Interviewer: The target is a carboxymuconolactone decarboxylase family protein from Actinomycetes: MEPVRRDLPHGSRPLRGGTAQVSRTTVLDREVGQALSALSATAKRGLGDPGLAELVVIRASQLNHCAFCLDMHLALARRHGVSERQLDLLAAWEEAGDGVFDERERAALALTEAVTILTDGFVPAEVYSAAAKHFDEPRLAHLIALIVAINNWNRVMVARRIPPGGHTP

The starting nanobody is: EVQLVESGGGLVQPGGSLRLSCAASGYTLSIVYTGWYRQAPGKGREFVAAINFDGSTYYADSVKGRFTISRDNSKNTVYLQMNSLRAEDTAVYYCAARTEDRVYGAYWGQGTQVTVSS

Computed backbone of the complex, before any changes:
Amino acid sequence: MEPVRRDLPHGSRPLRGGTAQVSRTTVLDREVGQALSALSATAKRGLGDPGLAELVVIRASQLNHCAFCLDMHLALARRHGVSERQLDLLAAWEEAGDGVFDERERAALALTEAVTILTDGFVPAEVYSAAAKHFDEPRLAHLIALIVAINNWNRVMVARRIPPGGHTP
Amino acid sequence: EVQLVESGGGLVQPGGSLRLSCAASGYTLSIVYTGWYRQAPGKGREFVAAINFDGSTYYADSVKGRFTISRDNSKNTVYLQMNSLRAEDTAVYYCAARTEDRVYGAYWGQGTQVTVSS
Repeated sequence: MEPVRRDLPHGSRPLRGGTAQVSRTTVLDREVGQALSALSATAKRGLGDPGLAELVVIRASQLNHCAFCLDMHLALARRHGVSERQLDLLAAWEEAGDGVFDERERAALALTEAVTILTDGFVPAEVYSAAAKHFDEPRLAHLIALIVAINNWNRVMVARRIPPGGHTP
Repeated sequence: EVQLVESGGGLVQPGGSLRLSCAASGYTLSIVYTGWYRQAPGKGREFVAAINFDGSTYYADSVKGRFTISRDNSKNTVYLQMNSLRAEDTAVYYCAARTEDRVYGAYWGQGTQVTVSS
């Protein structure tokens, strides 16, 4: 199976920015944006671990390739004291082992992957059970809500083509 | 809650300079991001410049090299130094701030008018 080359026209032709394509900068409806923000805030508060929350949010954003969310949450993770070593190795957290991410963090990251890539196993029982060993029922519920919330934001930001750089129109 | 007040707008000739200020009050320690946006008549609001809490800065391509964003934490104020102003910079300029509890939304100021005209 050969990788598909994404060789778009370049060189002698200017970029197509500003062409007659449908704008994606339509402002997110204010009430919808407020509801999404409230979900994120409630989930983060109920999880009660800001550093872990950023690891979860960053991992989901890596999986969904959301550059806006990655840029912002990497900065927030540092504000909450997440180490550069963990941030550098997060994309390979499973291979990095227990020395970089402890068992609670690994259980949360596994759940993050399973919920984000939902149809790849439909959140396997062993992934859910491992999370349930490390998070009581209220915290597990908020962890799942946090993963859902960031997946929603990843989709909104990518669909609107919001670039990294910490701005939303 | 956070409140933002813009100031420093006005009328200026092409090639001139202005410095905008965005003064924040309320829960200002929760602010993680402050940005400047502008809106010309009949157009959508567009990004101009922003500063993250860690000091990283971002600029729209149309203003790079002419505008500089900076922050004075002791005054809870973010500045936009606008040099080499052009007619197309004419707009109402708004500041916006994100907080830890509102990272995807923003608090907005009421705006300050900048007019570049002979």

How does it sit?

Designer: Its Tyr104 lies among target Phe68, Trp153 and Met157, its Glu100 pairs with target Arg79, and its framework meets the target's tail. Numbering is sequential along each chain. All structures are modeled, so every effect on binding is a prediction.

Interviewer: What does I31R/N52R do?

Designer: Binder Ile31 grazes target Arg79; binder Asn52 has no steady partner. Predicted affinity rises sharply, making this candidate the reference for further edits. Position 31 gains a backbone hydrogen bond with Arg79, while the new Arg52 salt-bridges target Asp71 and touches Ala75. Charge pairing plausibly helps, though neither edit is isolated.

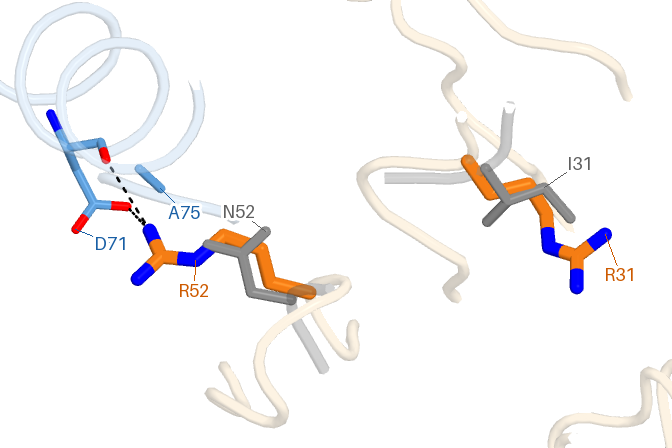
I31R/N52R near target Asp71 and Ala75, with old side chains gray, new ones orange and target residues blue. In every panel, a dashed line is a polar contact in that particular model; the discussion ignores those that don't recur across predictions.

Interviewer: And Y58R/E100D?

Designer: The tyrosine hydrogen-bonds to target Asp71; the glutamate engages target Arg79 and His80. Predicted affinity falls steeply, with no reliable pose. Aspartate may be too short to reach.

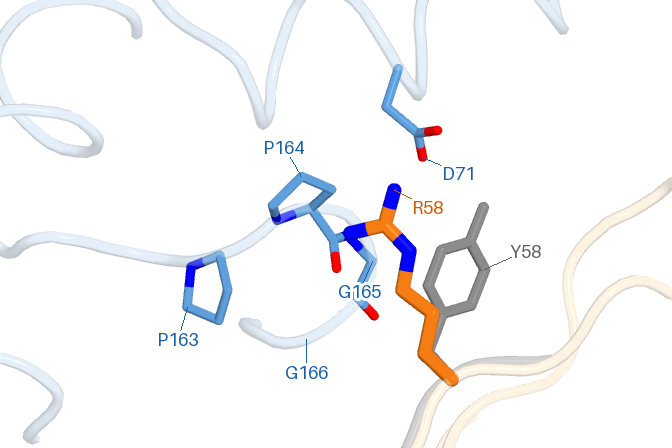
Y58R overlaid on the earlier pose, near target Asp71 and Gly165.

Interviewer: R31I/F53I/G105D?

Designer: Binder Arg31 and Phe53 meet target Arg79, Phe53 also covering target Ala75 and Leu76; the glycine brushes target Ser37. This is expected to reduce affinity greatly. Position 31 disengages, 53 keeps only Arg79, and the aspartate meets target Gly33. Lost helix contact may contribute.

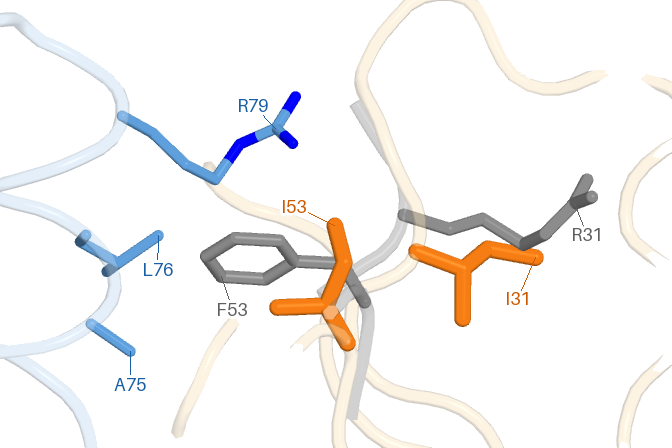
R31I/F53I beside target Ala75, Leu76 and Arg79.

Interviewer: What about F53L/R98S/V103P?

Designer: The phenylalanine covers that helix, the arginine bonds to target His167's backbone, and the valine touches target Met72. Predicted affinity falls. The pose shifts, and although proline adds target Leu76, leucine and serine make only glancing contact. Serine probably cannot anchor the tail.

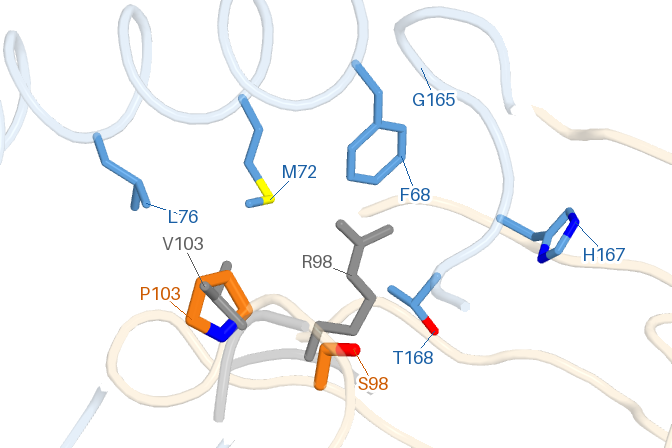
R98S/V103P near target Met72, Leu76 and His167.

Interviewer: S30D/G105Q/A106L?

Designer: The old residues only skim target Arg79, Ser37 and Thr168. These edits are expected to enhance affinity and enter the reference. Aspartate salt-bridges Arg79, glutamine hydrogen-bonds to target Gln34's backbone, and leucine rests against target Pro169. Together, the larger side chains seem to extend the interface.

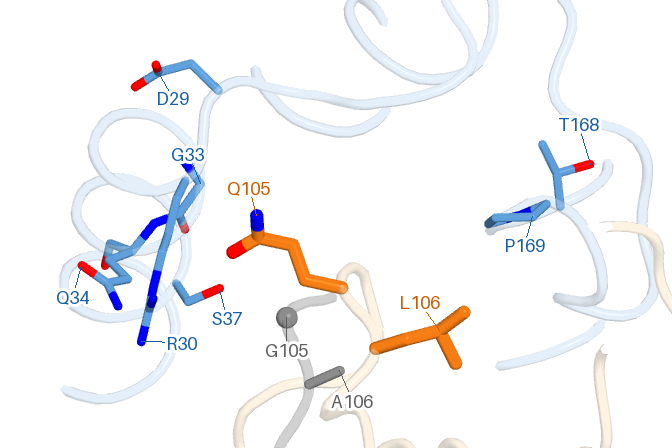
G105Q/A106L beside target Gly33, Gln34 and Pro169.

Interviewer: L29G/D30S/F53L/R102N?

Designer: Binder Leu29 lacks steady contact, binder Asp30 and Phe53 engage target Arg79, and binder Arg102 grazes target Ser37. Predicted affinity rises, and this becomes the reference. The new serine hydrogen-bonds to Arg79, leucine leans on it, and asparagine settles against Ser37. Binder Arg52 and Arg98 gain bonds to the tail's backbone, perhaps outweighing the lost salt bridge.

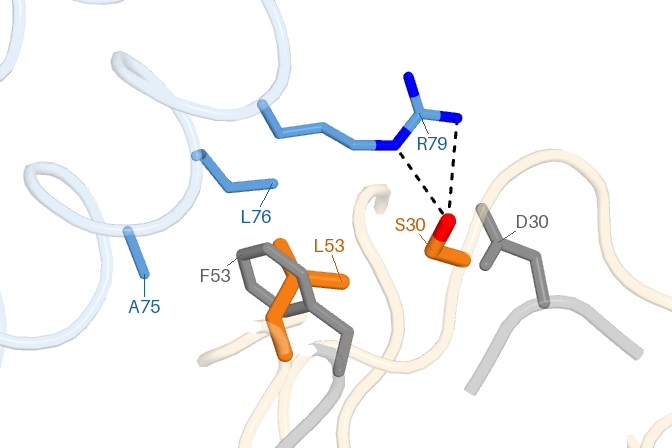
D30S/F53L near target Ala75, Leu76 and Arg79.

Interviewer: How does Y33R/Y104H fare?

Designer: Binder Tyr33 hydrogen-bonds to target His167; binder Tyr104 bonds to target His73 beside Trp153 and Met157. Predicted affinity falls heavily, and the pose is uncertain. Both replacements are more polar, possibly sacrificing ring packing.

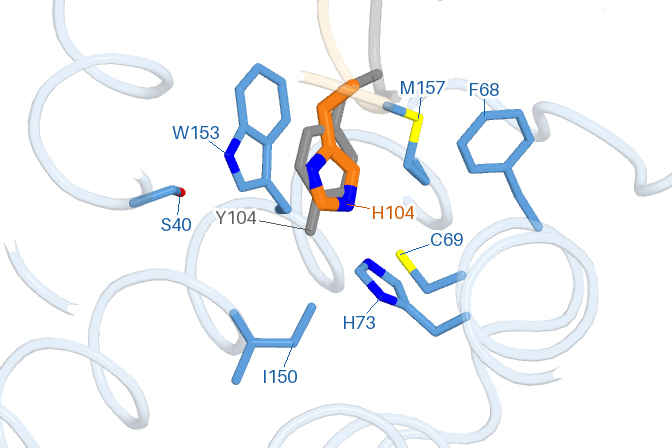
Y104H among target His73, Trp153 and Met157.

Interviewer: R52H/L53A?

Designer: The arginine holds target Asp71 and Gly165; the leucine touches target Arg79. A large fall in affinity is predicted. Histidine keeps Gly165 and alanine keeps Arg79, but the salt bridge disappears, probably because histidine is shorter and mostly neutral.

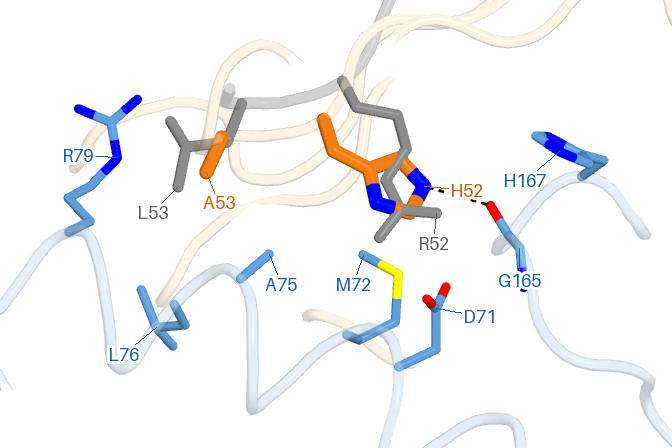
R52H/L53A near target Asp71, Arg79 and Gly165.

Interviewer: R52N/T57I/V103P?

Designer: The arginine pairs with target Asp71, the threonine has no steady partner, and the valine meets target Met72 and His73. Predicted affinity falls sharply. Asparagine merely brushes target Gly165, isoleucine stays unengaged, and proline keeps only Met72. The missing charge pair is again a suspect.

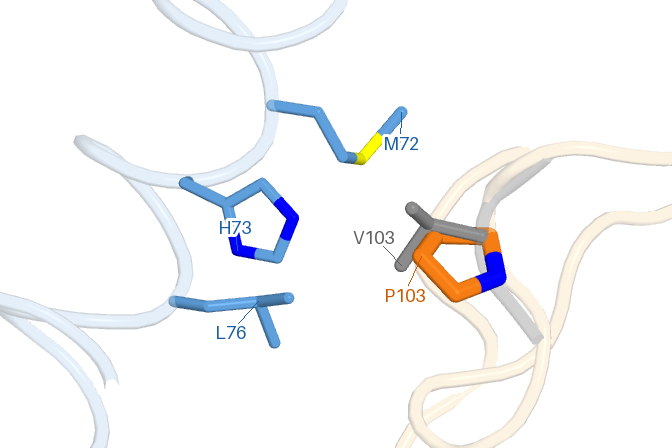
V103P beside target Met72, His73 and Leu76.

Interviewer: And S30Y/Y33Q/Q105H?

Designer: The originals contact target Arg79, His167 and Trp153, respectively. This candidate is expected to reduce affinity substantially. The new tyrosine retains the Arg79 bond, but glutamine only skims the target and histidine finds no steady partner. Lost packing at both sites likely matters.

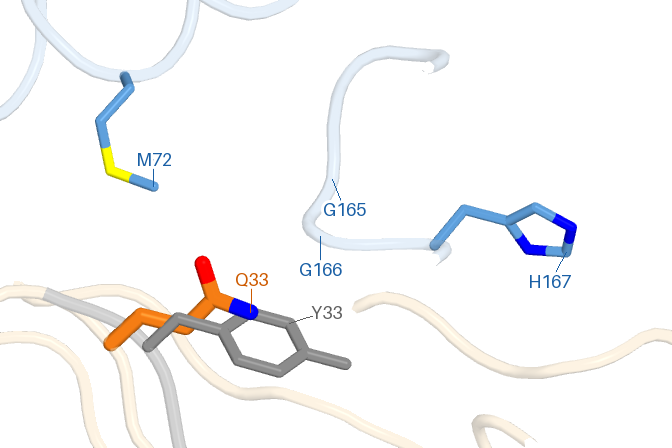
Y33Q near target Gly166 and His167.

Interviewer: R98M/Y104M/Q105E/L106V?

Designer: The arginine bonds to the tail's backbone, tyrosine and glutamine touch target Trp153, and leucine meets target Pro169. Predicted affinity falls far below the reference. In a shifted pose, the methionines touch Pro169 and Trp153, glutamate meets target Ser37, and valine stays on the tail. Packing apparently cannot replace the lost hydrogen bonds.

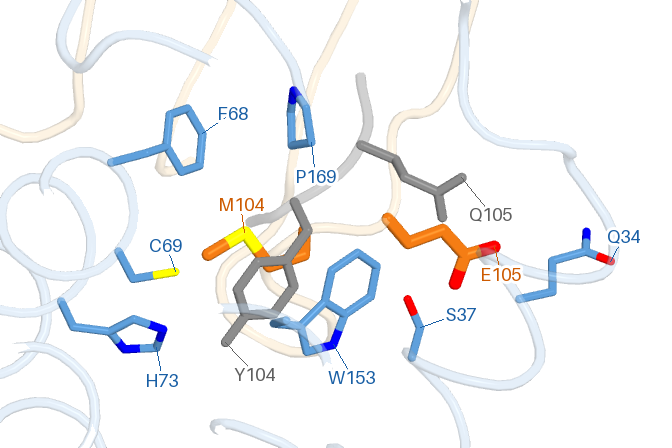
Y104M/Q105E near target Ser37, Phe68 and Trp153.

Interviewer: What about R52F/R98G/L106A?

Designer: The arginines hold target Asp71 and the tail's backbone; the leucine covers target Pro169. Predicted affinity falls steeply. No dependable pose emerges, but removing both arginines plausibly loosens two anchors.

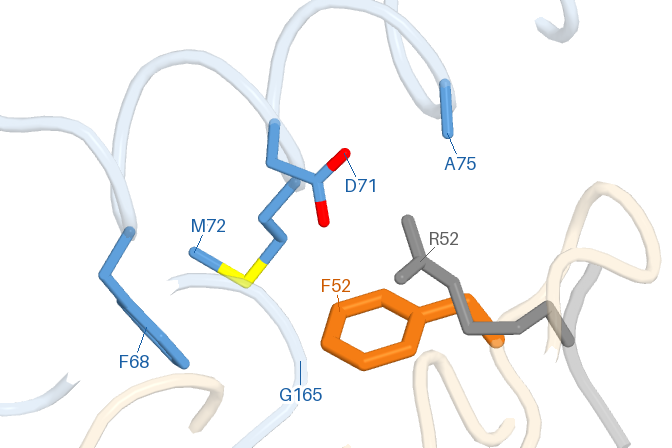
R52F beside target Asp71 and Gly165.

Interviewer: R52G/N102H?

Designer: The arginine links target Asp71 and Gly165; the asparagine touches target Ser37. The pair is expected to reduce affinity greatly. Histidine keeps Ser37 while glycine holds nothing, pointing toward the arginine's loss.

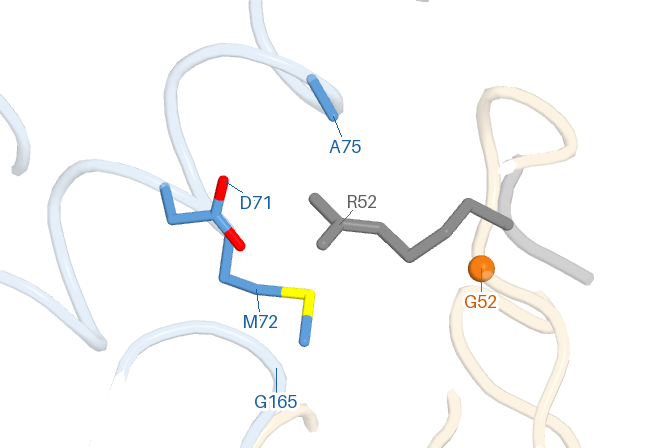
R52G near target Asp71 and Gly165.

Interviewer: R52M/L53F/V103F?

Designer: The originals meet target Asp71, Arg79 and Met72, respectively. Predicted affinity falls sharply, leaving the placement unclear. Methionine cannot form a salt bridge, and phenylalanine at 103 might crowd the helix.

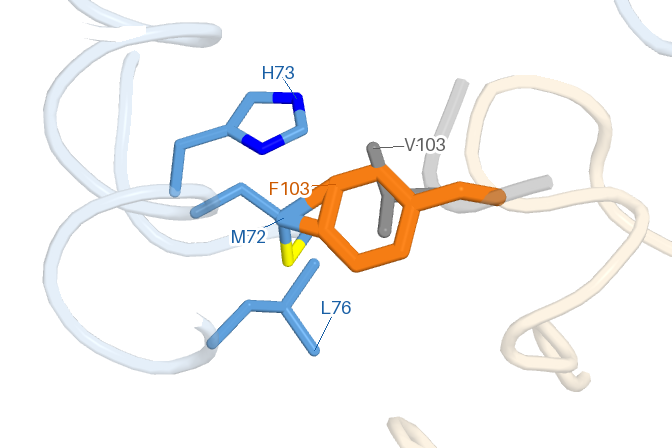
V103F beside target Met72, His73 and Leu76.

Interviewer: Y33R/Y58F/E100D/Y104T?

Designer: Binder Tyr33 and Tyr58 touch target His167, the glutamate pairs with target Arg79, and binder Tyr104 lies against target Trp153. A large fall in affinity is predicted, without a trustworthy pose. Shorter side chains at 100 and 104 may leave gaps.

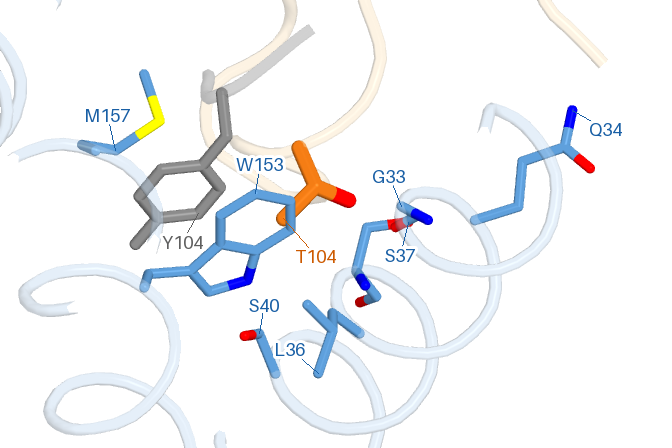
Y104T overlaid on the earlier pose, near target Trp153 and Met157.

Interviewer: And Y33G/A50I/R52H/E100D?

Designer: The tyrosine bonds to target His167, which the alanine grazes; the arginine and glutamate pair with target Asp71 and Arg79. Predicted affinity falls heavily. With the pose unresolved, weakened salt bridges and lost tail packing are only guesses.

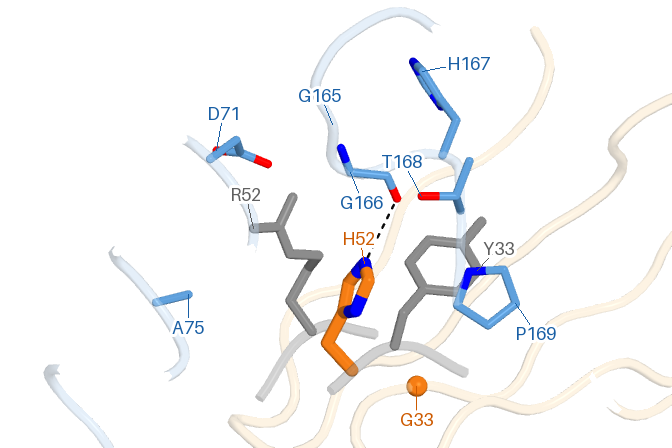
Y33G/R52H near target Asp71, Gly165 and His167.

Interviewer: Which candidate comes out best?

Designer: The one carrying L29G/I31R/N52R/F53L/R102N/G105Q/A106L, with a confidently modeled interface and predicted affinity far above the start: EVQLVESGGGLVQPGGSLRLSCAASGYTGSRVYTGWYRQAPGKGREFVAAIRLDGSTYYADSVKGRFTISRDNSKNTVYLQMNSLRAEDTAVYYCAARTEDNVYQLYWGQGTQVTVSS

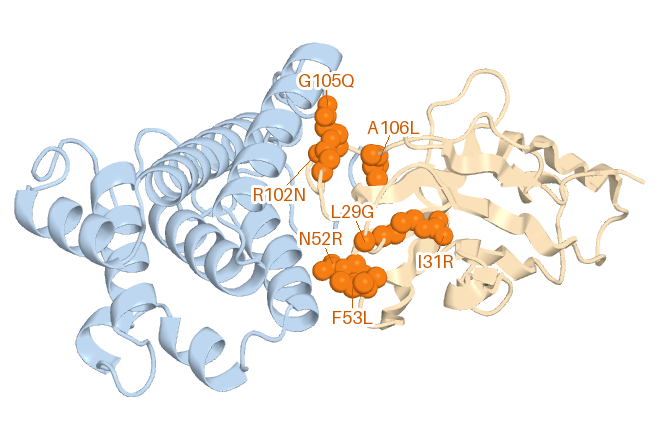
The final complex, target pale blue and binder pale orange, with side chains that differ from the start as orange spheres.

Interviewer: What does this target want from a binder?

Designer: The predictions favor long, complementary charges: binder Arg52 against target Asp71, and binder Glu100 against target Arg79. They favor rings that both pack and hydrogen-bond, with binder Tyr104 at target His73 and Trp153, and binder Tyr33 and Tyr37 at target His167. Binder Arg98 grips the tail's backbone, while binder Gln105 and Leu106 broaden the packing.

They disfavor combinations that shorten or neutralize those charged anchors, or replace binder Tyr33 or Tyr104. Because the edits always come in groups, each position's share remains an inference.